Q: The target is a bacterial DUF3467 domain-containing protein.

Target sequence: MMEKRQERIQARVDDNVAEGTYSNLLNVIFSQAEFILDFGRLVPGKREVKIVSRIITSPMHLKRFVKILEDNIKQYEDKFGSIKDFDKKEDGERIGF

Starting minibinder: GKKKYGLEFYYNNPESRIKLILAIDIPEDMTDEEYEKEKERAEKLFKEVVELLNSLPPLEDGEYTSVFQGADSFDEAEMFLEILIDKLKNQ

Co-folded model of the target and the binder:
């Protein structure tokens, strides 16, 4: 029995959540008080757009989430190479309306 | 010409408070001729979406919506646009 166990935040993941769900769509809805993040996917075989998870969070927390995501993308690119980015002219074409 | 890795259609109407981005991954084996043909088809559908979005009543005051949709092919992108057109016409 170890008194020196590292203090760690324990997170519980229910079985249906642990399977995870693929997403290639994000709808961001916000007002002054909150952000709503609707993660979804286009299911080509069924010709449907399906929202698979809705997350509601505060503007302050979302801003921090974005920074963590950016940091992790940098770590990924440092290890595996650049992710192609449509926003850059040399990687793709952008057409605005 | 230079090989394209992706194509992005972009709509942003600040008065409506709606933003839409459709990002299409371009296959490495697609020729420039195929790309231009597929781009023209997708652009036509996206313009139809734009017209429908511009005809909507504005979102409620203080509400903003931004949609990003990725697609692994032009076929997927066009399917998304057709679904969206049908949805918007039935509003």

All structures and outcomes here are computed rather than measured, with each effect judged by comparing how predicted interfaces score.

The first trial makes Y35K and S66L in the binder. Tyr35, in helix 1, hydrogen-bonds to target Glu93, while Ser66, in strand 3, pairs backbones with target Val28. What happens?

A: Predicted affinity decreases, so the start remains the working design. The model cannot place this variant reliably, leaving no new contacts to read, and either mutation could be responsible.

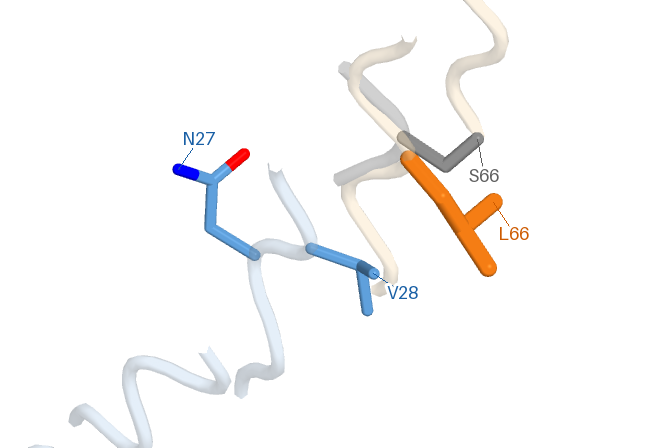
Binder mutation S66L beside target Asn27 and Val28, with the old side chain gray, the new one orange and target residues blue. The close-ups each come from a single predicted structure, whose polar contacts are dashed; the discussion ignores those that don't recur across predictions.

Q: What about E63K with Y64F? Loop residue Glu63 grazes target Phe30, which the binder's Tyr64, in strand 3, meets through both packing and a backbone hydrogen bond.

A: This is a predicted loss, again without a dependable binding geometry. Reversing a charge or removing a hydroxyl might matter, but the trial cannot separate them.

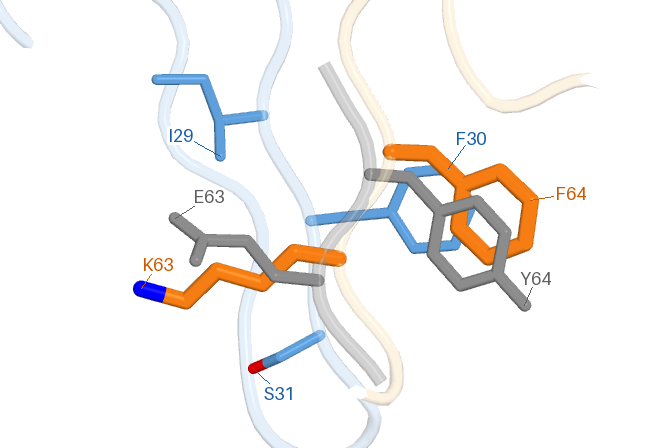
Y64F and E63K near target Ile29, Phe30 and Ser31.

Q: Next come G6L, E15K and Q69A. Gly6, in strand 1, pairs with the backbone of target Asp91 and Glu93. Glu15 has no lasting contact, and Gln69, in strand 3, hydrogen-bonds to target Asn24 and touches Leu25.

A: Predicted affinity is about the same, and the mutations are not kept. Leu6 preserves the pairing and reaches target Asp85 and Phe86, while Ala69 loses the bond to target Asn24. A gain and a loss may cancel.

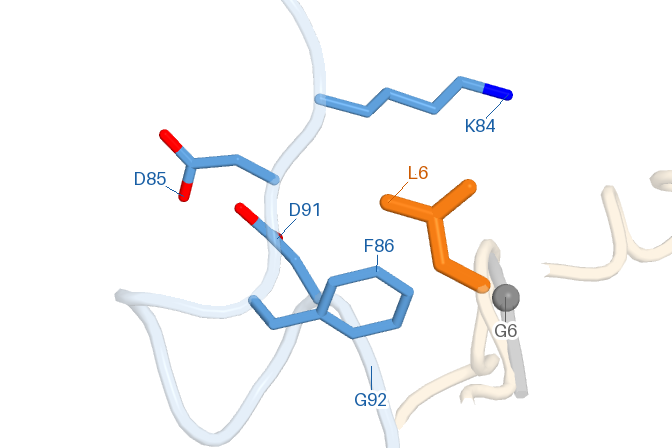
G6L among target Lys84, Asp85, Phe86, Asp91 and Gly92.

Q: And G6T alone, at that same backbone-paired glycine?

A: The predicted loss is large, and the binder has no reliable placement. Since leucine is tolerated in the previous combination, size alone seems an unlikely cause. Threonine's branching next to the backbone may crowd the pairing.

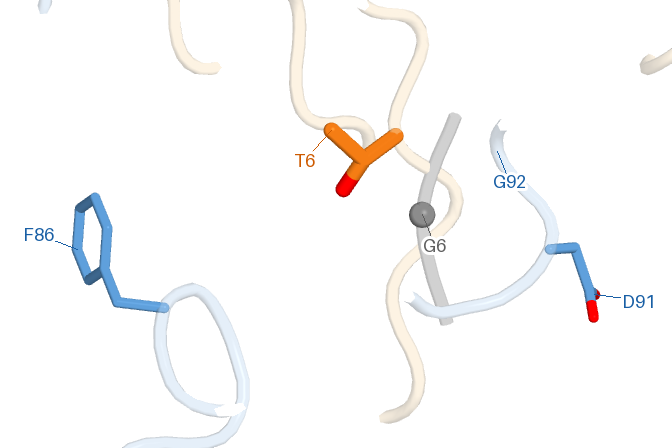
G6T beside target Phe86, Asp91 and Gly92.

Q: How do L7H and F68V fare? Leu7, in strand 1, rests against target Glu93 and Ile95, and Phe68, in strand 3, pairs backbones with target Leu26.

A: The variant is expected to be a weaker binder. Both positions retain their contacts, so these do not explain it. Polar histidine may suit target Ile95 less well, or losing the phenyl ring may loosen the binder's own packing.

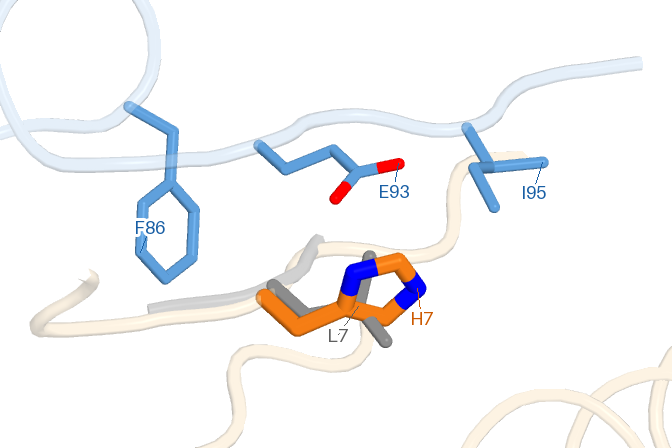
L7H with target Phe86, Glu93 and Ile95.

Q: Take K4P with Q69I. Loop residue Lys4 only brushes target Asp91, Gly92 and Glu93, while Gln69 contacts target Asn24 and Leu25.

A: Predicted affinity increases, and this becomes the working design. Pro4 settles against target Gly92. Ile69 loses its hydrogen bond but still touches target Leu25, joined by binder Phe80, and binder Glu76 now bonds to target Asn24. A stiffer loop or better hydrophobic packing could account for the gain.

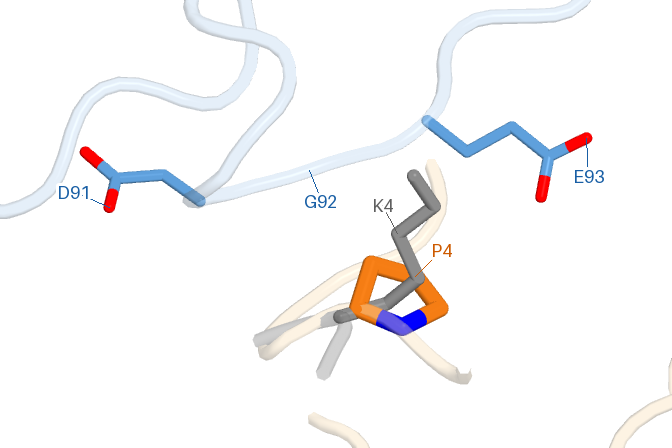
K4P beside target Asp91, Gly92 and Glu93.

Q: What follows from I69R and E76D? Ile69 lies against target Leu25, and Glu76, in helix 2, reaches target Asn24 and Leu42.

A: The result is inferior by the score. Arg69 bonds to target Asn24 and still touches Leu25, but Asp76 scarcely reaches either former partner, and binder Phe80 leaves target Leu42. Thinner packing there is a plausible cause.

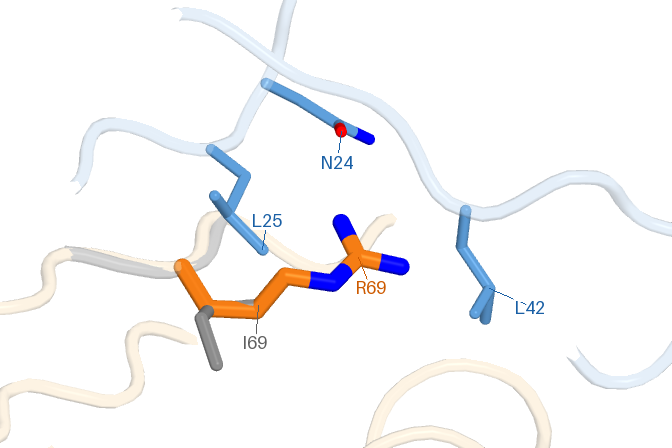
I69R with target Asn24, Leu25 and Leu42.

Q: Now P4K, E43K and M79Q. Pro4 touches target Gly92, Glu43 in helix 1 touches target Phe97, and Met79 in helix 2 touches target Leu42 and Arg47.

A: Predicted affinity holds level, so the working design stays. Lys4 and Lys43 keep those contacts. Gln79 loses target Arg47, which gains a salt bridge to binder Asp86. Proline appears dispensable at position 4, at least in this combination.

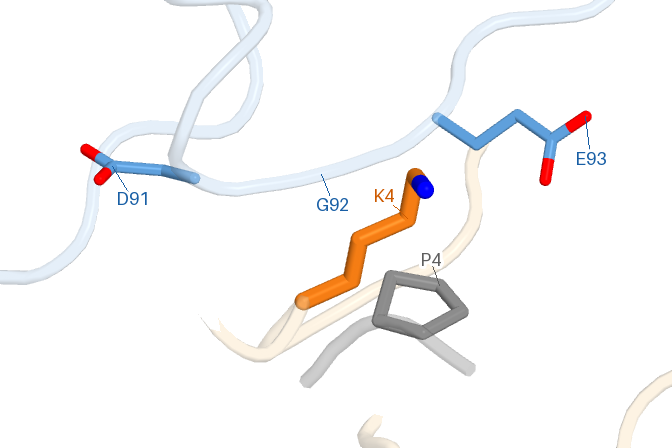
P4K near target Asp91, Gly92 and Glu93.

Q: T65L, S66L and F68K all fall in strand 3. Thr65 hydrogen-bonds to target Asn27, while Ser66 and Phe68 pair with target Val28 and Leu26. What is the effect?

A: Predicted affinity decreases sharply, and no trustworthy complex emerges. The mutations may disrupt this strand's pairing. Both variants carrying S66L lack a reliable placement, though neither isolates it.

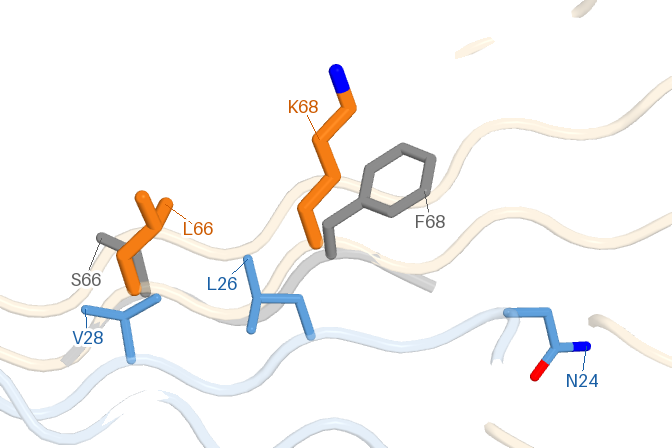
S66L and F68K opposite target Asn24, Leu26 and Val28.

Q: What does S66Q do by itself, where serine pairs with target Val28?

A: It brings a predicted loss. The backbone bond survives, so the contacts offer no explanation. Together with the leucine variants, it suggests that position 66 prefers a small side chain.

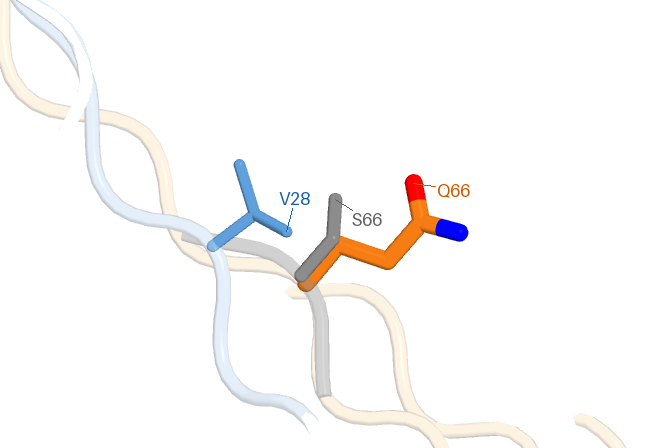
S66Q beside target Val28.

Q: Consider E63Y and G70S. Glu63 skims target Phe30, and Gly70, in strand 3, bonds through its backbone to target Asn24.

A: The score is essentially unchanged, and neither is carried forward. Tyr63 lies against target Ile29 and Ser31, and Ser70 keeps the backbone bonds, but binder Gly6 loses its bond to target Asp91. Extra contact need not bring a net benefit.

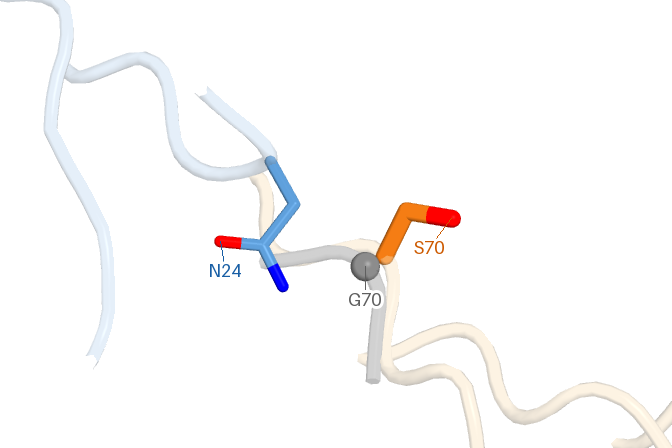
G70S beside target Asn24.

Q: How about Y5S, E43L and L84V? Loop residue Tyr5 leans on target Lys84 and Asp91, pairing backbones with the latter. Glu43 touches target Phe97, and binder Leu84 has no stable contact.

A: There is no clear predicted change, so the working design stands. Ser5 still touches target Lys84 and bonds to the Asp91 backbone, while Leu43 meets target Phe97. These positions seem fairly tolerant.

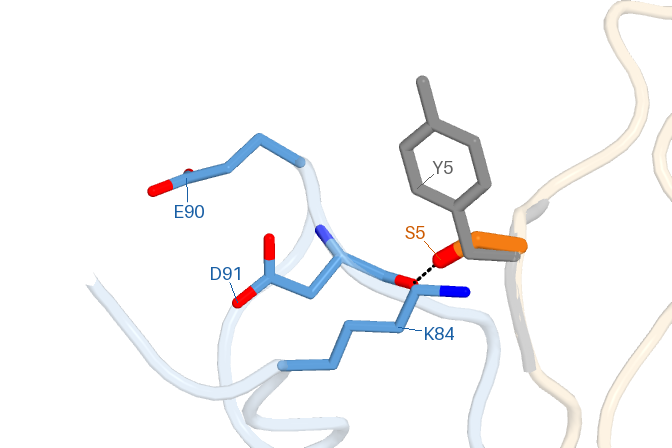
Y5S with target Lys84, Glu90 and Asp91.

Q: And K47W with E82D? Lys47, in helix 1, lies against target Phe97, and Glu82, in helix 2, forms a salt bridge with target Arg47.

A: The variant scores about the same and is set aside. Trp47 spans target Ile95, Gly96 and Phe97, and Asp82 keeps the bridge. Binder Tyr10, Tyr11 and Asn12 gain contacts with target Phe97 as binder Glu43 and Phe46 lose theirs, which may be an even trade.

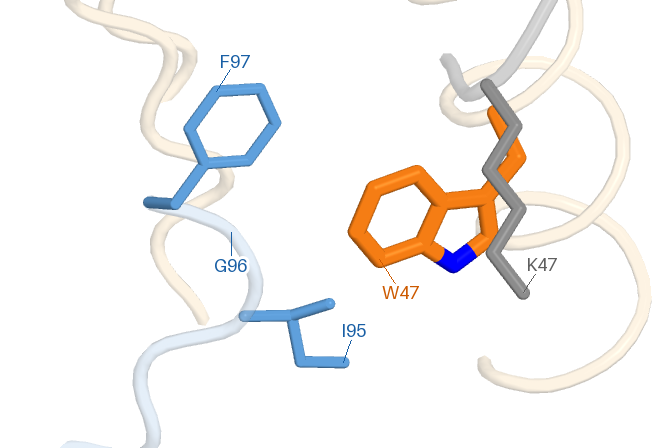
K47W near target Ile95, Gly96 and Phe97.

Q: A71V changes a strand 3 alanine with no persistent target contact. Does it matter?

A: It gives a predicted gain and joins the working design. Val71 only grazes target Asn24 and Leu42. Binder Asn12 pairs with target Phe97 and binder Val67 reaches target Leu25, while binder Glu76 and Phe80 lose some contacts. These shifts give no clear explanation, but valine's preference for strands may steady this segment.

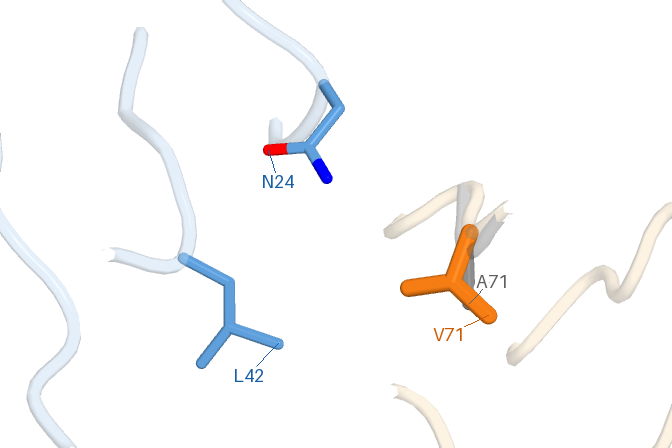
A71V near target Asn24 and Leu42.

Q: Next are V67R, F80I and E82R. Val67, in strand 3, touches target Leu25 and Asn27. In helix 2, Phe80 touches target Val49 and Glu82 bridges to target Arg47.

A: This is expected to be a much weaker binder. Arg67 retains only target Asn27, Ile80 hardly reaches the target, and the salt bridge disappears. Lost hydrophobic packing and a positive charge facing target Arg47 could both contribute.

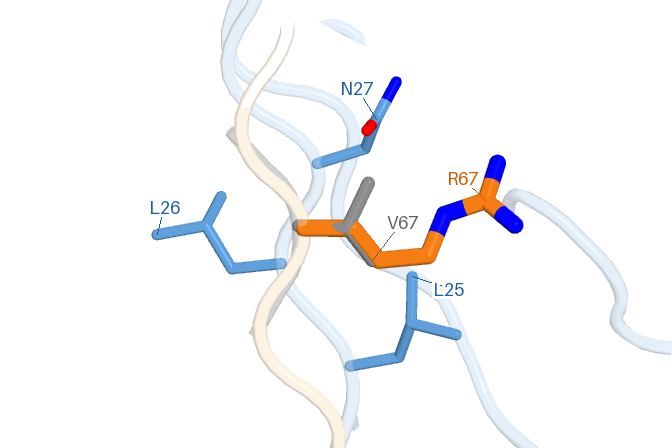
V67R opposite target Leu25, Leu26 and Asn27.

Q: What of K39N, G62H and V71F? Lys39, in helix 1, forms a salt bridge with target Glu93 and rests on Ile95. Loop residue Gly62 brushes target Phe30, Ser31 and Gln32, and Val71 brushes target Asn24 and Leu42.

A: By the score, it is far inferior. Asn39 loses the bridge, His62 stays marginal, and Phe71 presses on target Leu42. Binder Gly6 and Asn12 also lose backbone bonds to target Asp91 and Phe97. A looser hold on the target's tail may be responsible, though bulk at position 71 could also hurt.

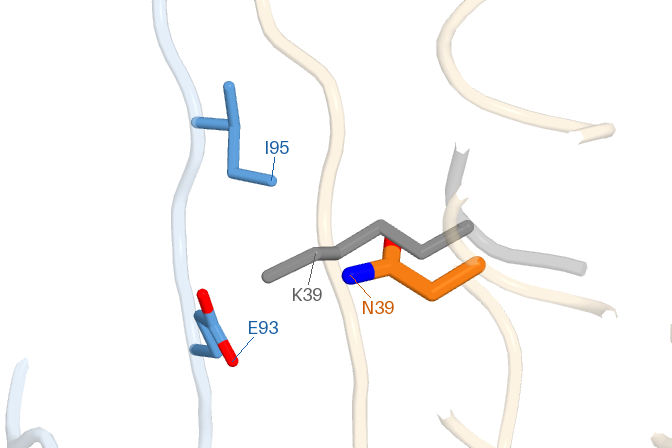
K39N beside target Glu93 and Ile95.

Q: Then G6E, I69V and E76D? Gly6 pairs with target Asp91 and Glu93, Ile69 touches target Asn24 and Leu25, and Glu76 touches target Leu42.

A: Predicted affinity decreases. Glu6 loses the bond to target Asp91, perhaps through charge repulsion. Val69 keeps only target Leu25, and Asp76 falls almost out of reach of target Leu42. Both trials with E76D show that retreat, but neither isolates its cost.

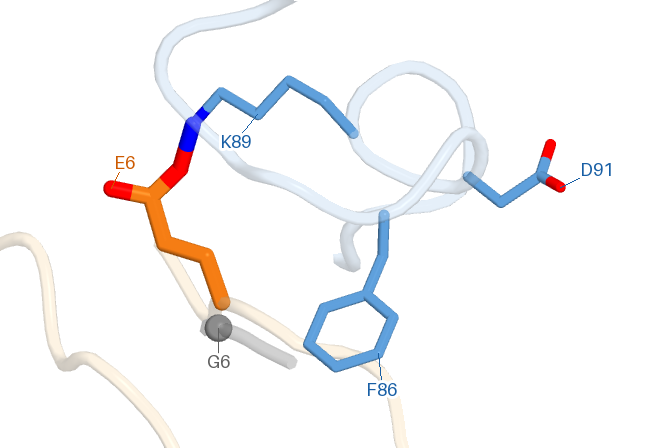
G6E among target Phe86, Lys89 and Asp91.

Q: How do Y5R and V67N compare? Tyr5 sits against target Lys84 and Asp91, and binder Val67 against target Leu25 and Asn27.

A: They produce a predicted loss. Arg5 adds a salt bridge to target Asp91, yet Asn67 loses target Leu25. As with V67R, a polar replacement for this valine may be the problem.

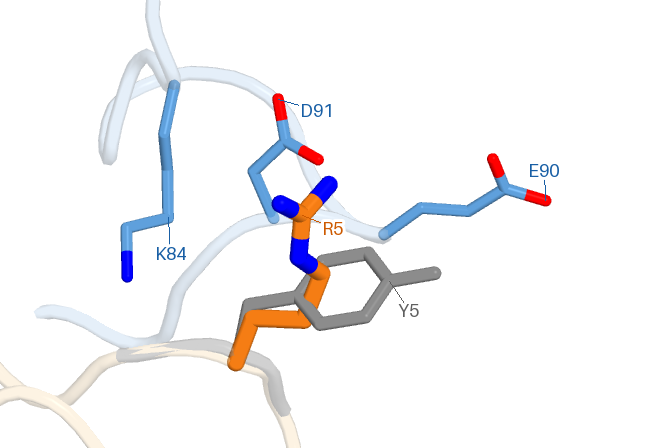
Y5R near target Lys84, Glu90 and Asp91.

Q: What about E63I, T65Q and I69Q? Glu63 grazes target Phe30, Thr65 bonds to target Asn27, and Ile69 lies against target Asn24 and Leu25.

A: This is expected to be a stronger binder and becomes the working design. Ile63 makes only glancing contact. Gln65 keeps the bond to target Asn27 and also reaches Ile29, while the restored Gln69 hydrogen-bonds to target Asn24, including its backbone. Glutamine's reach and polar tip may suit both sites, though no single mutation can take the credit.

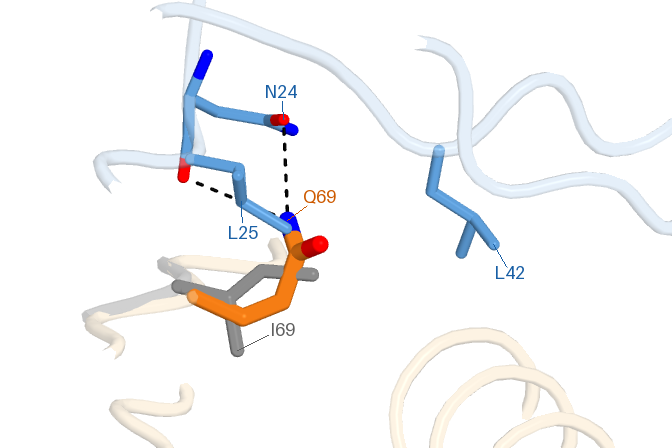
I69Q with target Asn24, Leu25 and Leu42.

Q: Which design ranks highest overall?

A: That last working design, which is far superior to the start by the score. It carries K4P, E63I, T65Q and A71V, with position 69 back at glutamine.

Its sequence: GKKPYGLEFYYNNPESRIKLILAIDIPEDMTDEEYEKEKERAEKLFKEVVELLNSLPPLEDGIYQSVFQGVDSFDEAEMFLEILIDKLKNQ

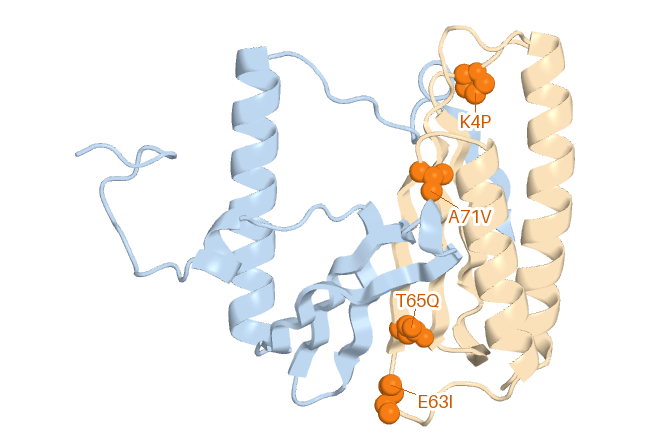
The final complex, with the target pale blue, the binder pale orange and side chains that differ from the start as orange spheres.

Q: What does this target want from a binder?

A: The predictions favor backbone pairing along two stretches. Binder strand 1 follows the target's tail from Asp91 to Phe97. Hydrophobic binder residues Leu7 and Phe9 cover target Ile95, helix 1 cradles target Phe97, and binder Glu8 and Lys39 supply opposite charges for target Arg94 and Glu93.

Binder strand 3 follows target Asn24 to Phe30. Here the favored design has a small serine at 66, valines at 67 and 71, aromatic rings at 64 and 68, and hydrogen-bonding glutamines at 65 and 69. Alongside, binder Glu76 and Phe80 reach target Leu42 and Val49, and an acid at binder position 82 meets target Arg47.

The predictions argue most directly against threonine at binder position 6 and glutamine at 66. Combined mutations also caution against polar residues at 67, shorter side chains at 76 and 80, and giving up the salt bridges at 39 and 82.